# Editing a nanobody against an SMI1/KNR4 family protein

The target is a bacterial SMI1/KNR4 family protein.

Target sequence: MISQETMNLLIKYFQDYPEFKGIPASSEEIKHAENILGIKFHDDYIEFIKKFGGASAGLDIHAFHNSTLIGKETVIELTQGFQKLLELYEQPMNKLYAISDDGSGNPILMDQQGHIFIYYHDSSEMEMLYESLENLFKETLLGE

Starting nanobody, numbered sequentially rather than by an antibody scheme: EVQLVESGGGLVQAGGSLRLSCVASGITKLSFLMAWYRQPPGNERDWVATIIVLETDYADSVKGRFTVSRDNAKNTLYLQMNSLEPEDTATYYCWDVKYKIWGQGTLVTVSS

Co-folded model of the target and the binder:
């Protein structure tokens, strides 16, 4: 769960910048995506997209109906892109989903514990960016 | 030049535990995607466990008994094996998906 303090910050932020919000995700869209992708979204991600949709808050967070100011790919499309990469590695496992990218096509991924990673295509390496969405919002929305 | 070396195998009684290690050399850090496989005597290699950074998945036959983990500071992948059964007898290999290389294997024998 995103803390109430951080959620209040997000609500105020999107009141000031409503163009950075998308259309809130429905429970049906979320369940559909989980079935297609074979994964479970973390509760913090679900909470965020149910309130704000695909929205920009320190990071461009993709959902199903994104703000016009961020890329139009859904979390399904981004995640399927990463799943195709794993097929090249011939691995059966995929519990990661892509919620963003770095503007250069390197996906930003979330795991089932809510950790946030980036995958760099050039080096074939993964790096943790944030321990959680809470940490992401605290570091980015407070940094001015 | 990238090499994987497994260790920690041996003879153990059913119900016992072993911890296997896979040390990687020739790289600065473990690949984000590593796996354990095993080859029972006279059979093909079977998938045991995979780790993607921190996420893990296991073959049904070992779920709840085996745990894969990594220590990136030591470039080491681990397989903790508990409640061992005679059917777990195999040579265990670590697999680096990025470099597509196997270690030489470590033999685990579980006696009844």
């Amino acid at each position: 769960m995103i803390s109430q303090e951080t959620m209040n910050l997000l609500i105020k932020y999107f009141q000031d910048y409503p163009e950075f919000k998308g259309i809130p995700a429905s429970s049906e869209e979320i369940k559909h995506a989980e079935n297609i992708l074979g994964i479970k979204f973390h509760d913090d991600y679900i909470e965020f997209i149910k309130k704000f949709g695909g929205a920009s808050a320190g990071l461009d967070i993709h959902a199903f109906h994104n703000s016009t100011l961020i890329g139009k790919e859904t979390v399904i499309e981004l995640t399927q892109g990463f799943q195709k990469l794993l097929e090249l590695y011939e691995q059966p496992m995929n519990k990661l989903y892509a919620i963003s990218d770095d503007g250069s096509g390197n996906p930003i991924l979330m795991d089932q514990q809510g950790h946030i990673f980036i995958y760099y295509h050039d080096s074939s390496e993964m790096e943790m960016l944030y321990e959680s969405l809470e940490n992401l919002f605290k570091e980015t929305l407070l940094g001015e | 030049e990238v090499q994987l070396v497994e260790s920690g195998g041996g003879l153990v009684q059913a119900g016992g535990s072993l911890r296997l290690s896979c040390v990687a050399s020739g790289i600065t850090k473990l690949s984000f995607l590593m796996a354990w496989y095993r080859q029972p005597p006279g059979n093909e290699r079977d998938w045991v466990a995979t780790i993607i950074v921190l996420e893990t998945d296991y073959a049904d036959s070992v779920k709840g008994r085996f745990t894969v983990s990594r220590d990136n500071a030591k470039n080491t992948l681990y397989l903790q094996m508990n409640s061992l059964e005679p059917e777990d007898t195999a040579t265990y290999y670590c697999w680096d998906v990025k470099y597509k290389i196997w270690g030489q294997g470590t033999l685990v024998t579980v006696s009844s």

Nothing here comes from measurement: every structure and every outcome is a computed prediction.

## Round 1: L33F

Binder Leu33, in CDR1, rests against target Tyr89 and Gln91, and L33F swaps it for an aromatic ring. From the prediction, it would seem that L33F leaves affinity for the target lower. The variant cannot be placed reliably on the target, so contacts do not explain the drop, though the ring may be too bulky. The starting design remains the parent sequence.

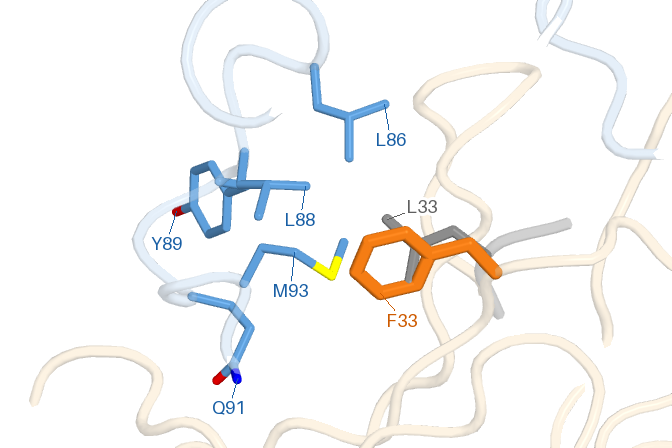
L33F near target Tyr89 and Gln91, with the old side chain in gray, the new one in orange and target residues in blue. These views use one predicted model apiece and draw its polar contacts as dashes; only those that persist from model to model count as bonds in the text.

## Round 2: I52P

Binder Ile52, in CDR2, sits among the nonpolar target residues Leu86, Met93 and Leu96. I52P is predicted to render the binder far less potent at binding the target. No dependable binding mode emerges. Proline restricts the backbone and lacks an amide hydrogen, so it may distort CDR2 as well as give up hydrophobic contact. Ile52 stays.

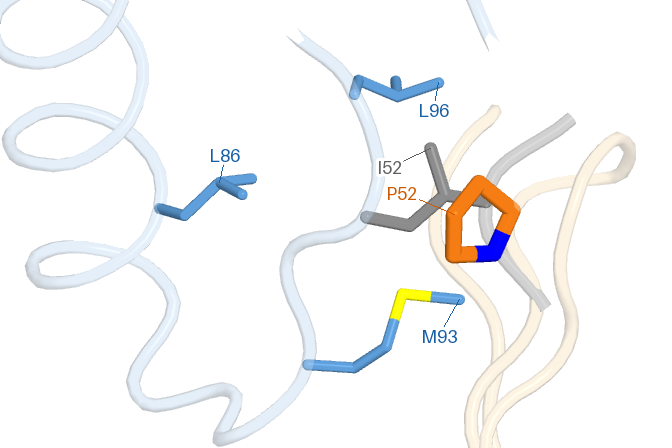
I52P, overlaid on the parent's pose, beside target Leu86, Met93 and Leu96.

## Round 3: T56E+V97F

Binder Thr56, in CDR2, hydrogen-bonds through its backbone to target Lys95, while Val97, in CDR3, touches only target Tyr89. As for T56E+V97F, the binder ends up binding better in the model.

Phe97 reaches target Leu85, Leu86 and Tyr89 on a helix and Tyr119 on a strand. Glu56 has no lasting contact, and binder Thr50 now leans on target Gln91. The ring probably fills a hydrophobic space that valine leaves open, although this round alone cannot separate the edits. Both enter the parent sequence.

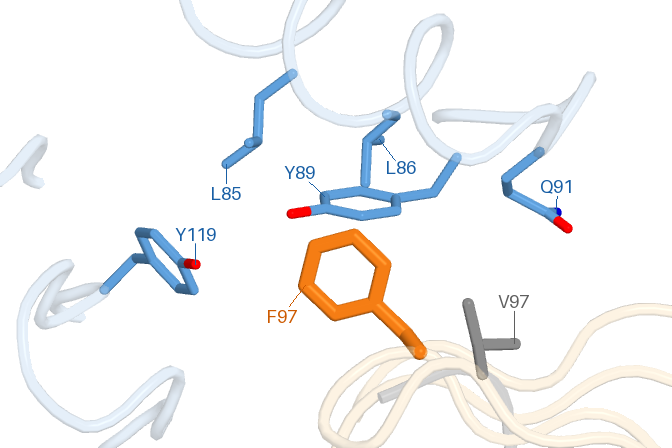
V97F among target Leu85, Leu86, Tyr89 and Tyr119.

## Round 4: F32I+K98N

Binder Phe32, in CDR1, lies against target Tyr119 and Met126. Lys98, in CDR3, hydrogen-bonds to the target's Ser123 backbone, touches its Ser124 and forms a salt bridge with its Glu125. If F32I+K98N were made, binding would be expected to be severely compromised.

The variant finds no convincing position on the target. Losing an aromatic ring and a complementary charge on adjoining surfaces is a plausible cause, with the share of each unknown. Neither edit is kept.

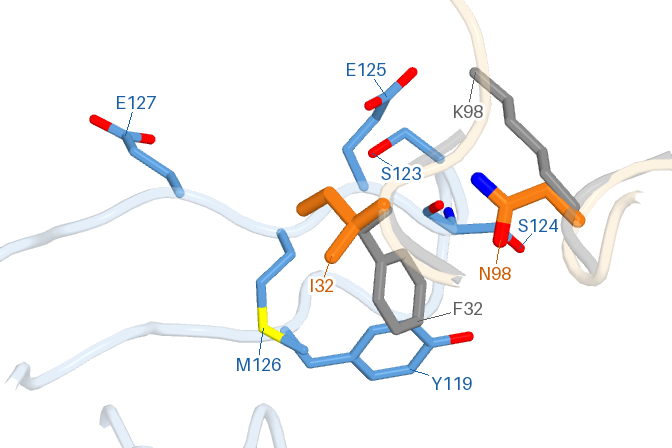
F32I+K98N, overlaid on the parent's pose, with target Tyr119, Ser124, Glu125 and Met126.

## Round 5: V53A+K100H

Binder Val53, in CDR2, contacts target Phe117 and Met126, and Lys100, in CDR3, contacts target Tyr89. In the V53A+K100H variant, the modelled bond with the target is stronger than in the parent sequence.

Ala53 retains only target Phe117, and His100 stays on target Tyr89. Binder Phe32 gains contact with target Glu125, as does binder Ile52 with target Phe82. A smaller residue at 53 may let the loops settle closer, or histidine may suit the tyrosine ring. Both edits are carried forward.

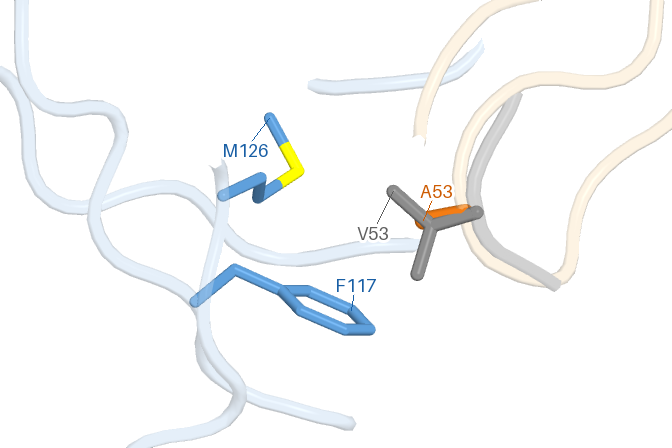
V53A beside target Phe117 and Met126.

## Round 6: E55S+H100K

Binder Glu55, in CDR2, touches target Met93, Lys95, Asp111 and Gln112 and hydrogen-bonds to the Gln112 backbone, with its negative charge close to that of Asp111. Binder His100 lies against target Tyr89. In a word, the prediction for E55S+H100K is worse.

Ser55 only grazes target Asp111 and Gln113, and Lys100 holds no stable contact. Any relief of charge repulsion appears to be outweighed by contacts lost at one or both positions. The parent sequence is unchanged.

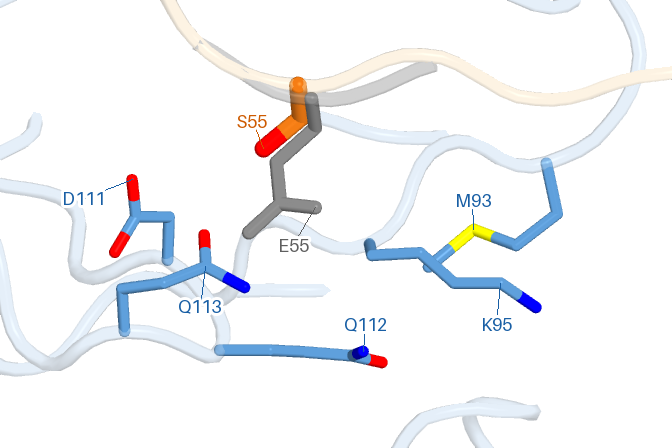
E55S with target Met93, Lys95, Asp111, Gln112 and Gln113.

## Round 7: F97V

Binder Phe97 currently touches target Leu85, Tyr89 and Tyr119, and F97V restores the starting residue. It would seem that F97V leaves predicted affinity lower. Valine reaches only target Tyr89, and binder Phe32 and Lys98 no longer rest against target Glu125. This single edit isolates the value of phenylalanine, which likely comes from spanning the helix and the strand. Phe97 stays.

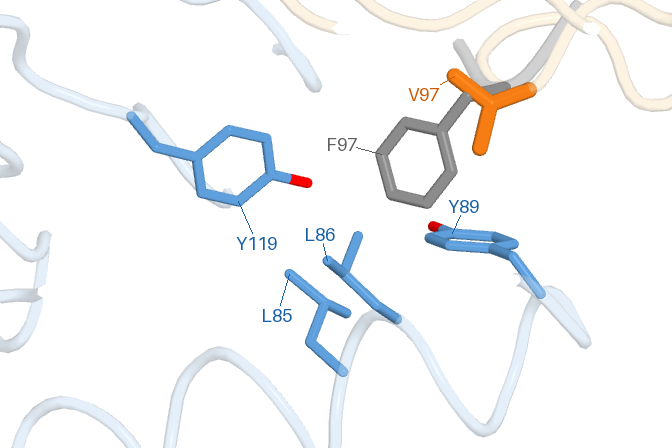
F97V among target Leu85, Leu86, Tyr89 and Tyr119.

## Round 8: A53V+L54I

In CDR2, binder Ala53 touches target Phe117, and Leu54 lies across target His115 and Phe117. A53V+L54I renders the binder less potent at binding the target, as computed.

Val53 still meets target Phe117, but Ile54 loses it and merely brushes target Asp111, Gln113 and His115. Both new residues branch next to the backbone, which may hinder the loop's fit against these rings. Both edits are dropped.

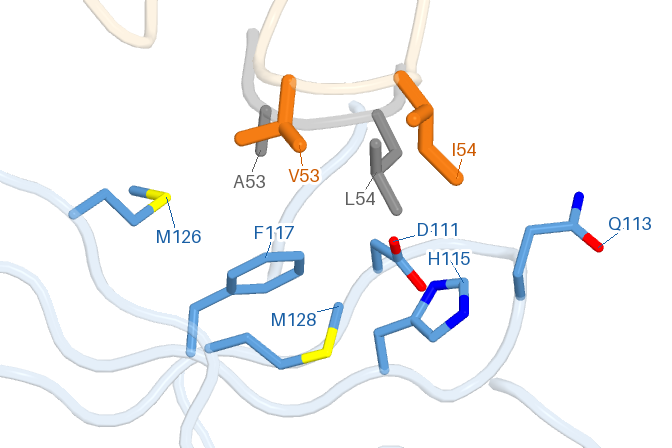
A53V+L54I near target Asp111, Gln113, His115 and Phe117.

## Round 9: D57E

Binder Asp57, in CDR2, touches only target Met93. The edit keeps the charge and adds one methylene group. As for D57E, the binder is predicted to end up binding better.

Glu57 lies along target Asn94 and Lys95, hydrogen-bonding to both backbones and to the Asn94 side chain. Binder Leu33 gains target Leu86, while binder Ile52 loses target Phe82 and Met93, and framework Tyr37 loses a hydrogen bond to the target's Glu90 backbone. The extra reach probably brings the carboxylate to the loop's hydrogen-bond donors, outweighing those losses. D57E joins the parent sequence.

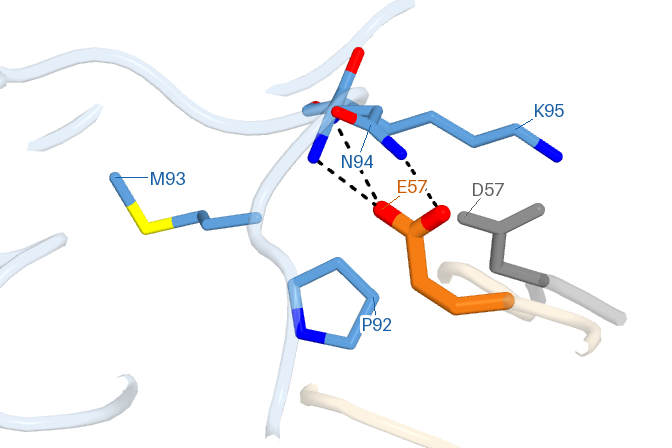
D57E beside target Pro92, Met93, Asn94 and Lys95.

## Round 10: L33F+F97Y

Binder Leu33 now contacts target Leu86 and Gln91, and binder Phe97 contacts target Leu85, Leu86, Tyr89 and Tyr119. If L33F+F97Y were made, the model suggests, binding would be badly compromised.

Phe33 keeps the same partners, but Tyr97 retains only target Tyr89. Its hydroxyl may be unwelcome among the leucines. L33F is unfavorable alone in round 1, so it may contribute too. Neither edit is kept.

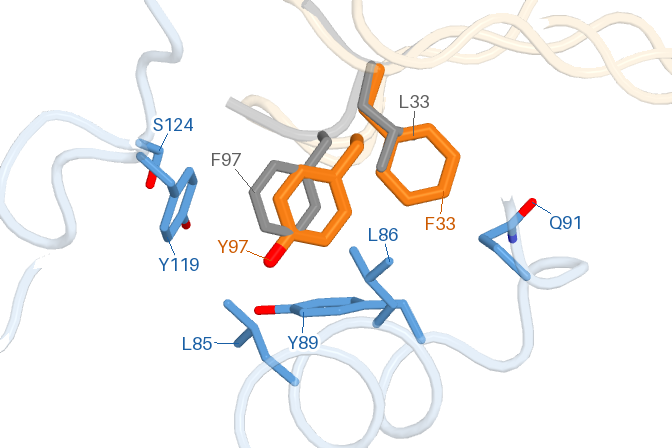
L33F+F97Y with target Leu85, Leu86, Tyr89, Gln91 and Tyr119.

## Round 11: L54G+F97L

Binder Leu54 covers target His115 and Phe117, while binder Phe97 links the target helix to Tyr119. In the L54G+F97L variant, the predicted bond with the target is much weaker than in the parent sequence.

Gly54 has no persistent contact, Leu97 reaches only target Tyr89, and binder Glu57 loses part of its hold on target Asn94. Shrinking two hydrophobic contacts at once is the likely cause, and glycine may also loosen CDR2. The parent sequence stands.

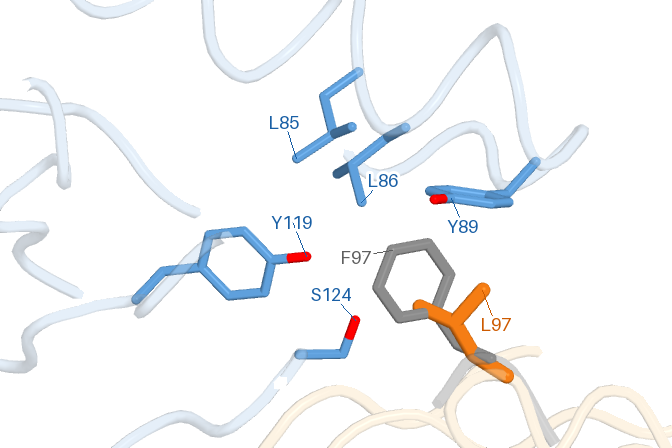
F97L among target Leu85, Leu86, Tyr89 and Tyr119.

## Round 12: F97W+K98G

Binder Phe97 sits between the target helix and Tyr119, and its neighbor Lys98 touches target Ser124 and pairs with the charge of target Glu125. Summed up briefly, the prediction for F97W+K98G is far worse.

Trp97 keeps target Leu85, Leu86 and Tyr119 but loses Tyr89, and Gly98 gives up the salt bridge. Binder Tyr37 and Thr50 lose their hydrogen bonds to target Gln91, although new contacts appear elsewhere. The larger ring may shift the binder, but its effect cannot be separated from the missing lysine. Both edits are discarded.

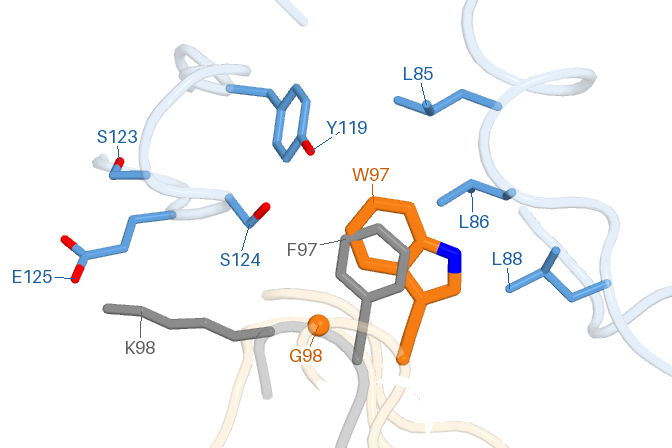
F97W+K98G near target Leu85, Leu86, Tyr119, Ser124 and Glu125.

## Round 13: F97D

F97D puts a short acidic side chain where binder Phe97 meets target Leu85, Leu86, Tyr89 and Tyr119. It would seem that F97D leaves computed affinity far lower. The model offers no trustworthy arrangement of the complex. Presumably the loss of the ring is compounded by the cost of stripping water from a charge in a largely nonpolar site. Phe97 is retained.

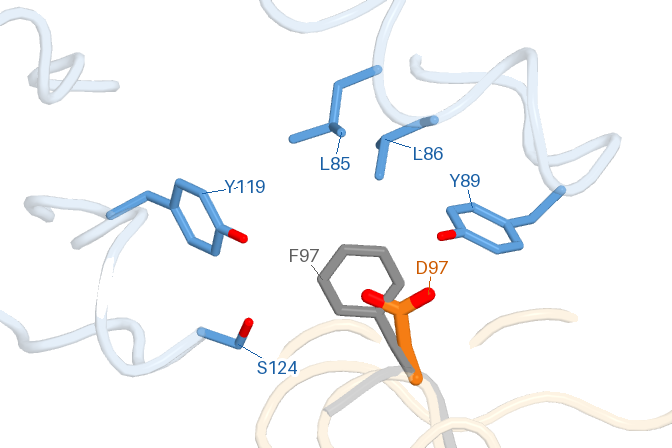
F97D, overlaid on the parent's pose, with target Leu85, Leu86, Tyr89 and Tyr119.

## Round 14: F32I+F97L

Binder Phe32 touches target Tyr119, Glu125 and Met126, and binder Phe97 shares Tyr119 while also meeting the helix. F32I+F97L is expected to render the binder far less potent at binding the target.

Ile32 keeps target Glu125 and Met126, and Leu97 keeps only target Tyr89, so neither reaches Tyr119. Hydrophobicity alone seems insufficient, and a ring's size and flat shape probably matter at one or both positions. The edits are not adopted.

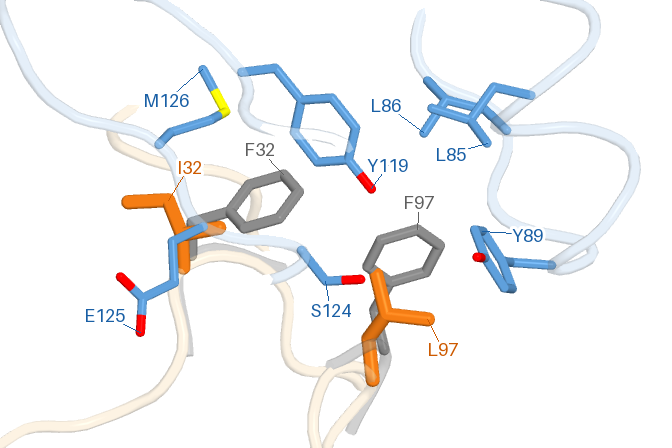
F32I+F97L with target Tyr89, Tyr119, Glu125 and Met126.

## Round 15: E55Y+K98R

Binder Glu55 contacts target Lys95, Asp111 and Gln112, bonding to the backbone of the last, and binder Lys98 contacts target Ser124 and Glu125. As for E55Y+K98R, the binder ends up binding much worse in the prediction.

Its placement is too uncertain for contacts to explain why. Tyrosine may crowd the site, or arginine may fit poorly despite keeping the positive charge. The parent sequence is unchanged.

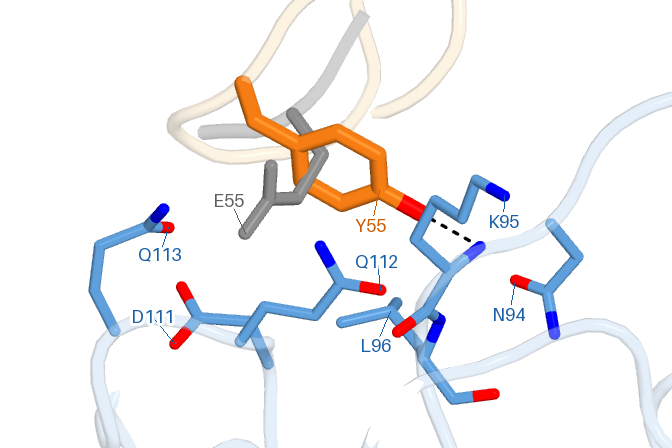
E55Y near target Lys95, Asp111 and Gln112.

## Round 16: L54P

Binder Leu54 rests on target His115 and Phe117. If L54P were made, predicted binding would be heavily compromised. Pro54 touches target Asp111 and Phe117 but misses His115. Binder Ala53 also loses target Phe117, and binder Phe32 loses target Glu125. Proline probably reshapes the loop while offering less reach than leucine. Leu54 stays.

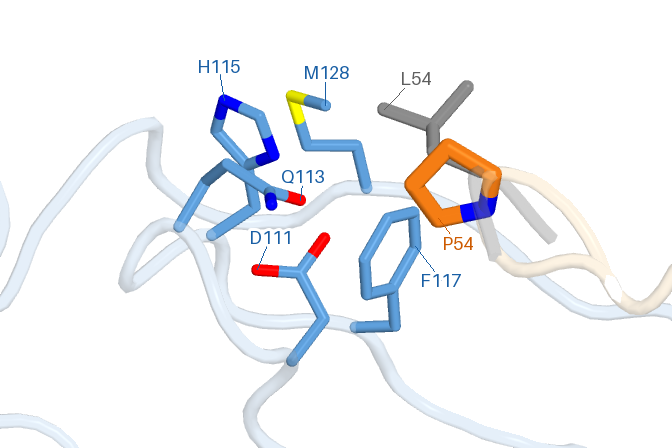
L54P beside target Asp111, His115 and Phe117.

## Round 17: A35D

Binder Ala35, in CDR1, makes only glancing contact with target Gln91. In the A35D variant, the modelled bond with the target is far weaker than in the parent sequence.

Asp35 touches and hydrogen-bonds to target Tyr89, but binder Tyr37 loses its bond to that residue's backbone, and binder Leu33 trades target Leu86 for Tyr89. Burying a carboxylate likely costs more than the new contacts return. Ala35 is kept.

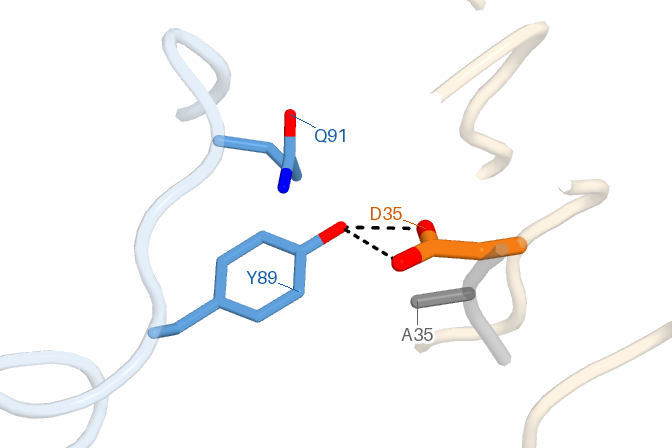
A35D beside target Tyr89 and Gln91.

## The resulting design

The best design is the parent sequence from round 9, carrying V53A+T56E+D57E+V97F+K100H. It is predicted to bind far better than the starting nanobody, with moderate confidence in the modelled interface.

Final sequence: EVQLVESGGGLVQAGGSLRLSCVASGITKLSFLMAWYRQPPGNERDWVATIIALEEEYADSVKGRFTVSRDNAKNTLYLQMNSLEPEDTATYYCWDFKYHIWGQGTLVTVSS

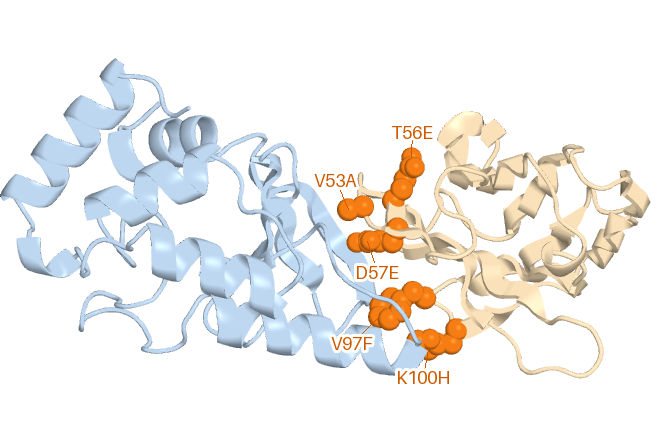
The whole final complex, with the target in pale blue, the binder in pale orange and side chains that differ from the start as orange spheres.

## What this target wants from a binder

The predictions favor phenylalanine at binder position 97, joining target Leu85, Leu86 and Tyr89 to Tyr119, and glutamate at 57, long enough to hydrogen-bond with target Asn94 and Lys95. Single edits support both choices. Ala53 and His100 are favored only as a pair, and Glu56 has no demonstrated benefit of its own.

Around these, the models favor aliphatic binder side chains: Leu33 against target Leu86 and Gln91, Ile52 against target Leu96, and Leu54 across target His115 and Phe117. Paired edits also suggest keeping the binder's aromatic Phe32 by target Tyr119, its Glu55 bonded to the target's Gln112 backbone, and its Lys98 opposite target Glu125. Binder Tyr37 and Thr50 hydrogen-bond to target Gln91 but are untested.

The predictions argue against proline at binder positions 52 and 54, aspartate at 35 and 97, and phenylalanine at 33. Every replacement of Phe97 fares worse, though leucine, tyrosine and tryptophan appear only alongside other edits.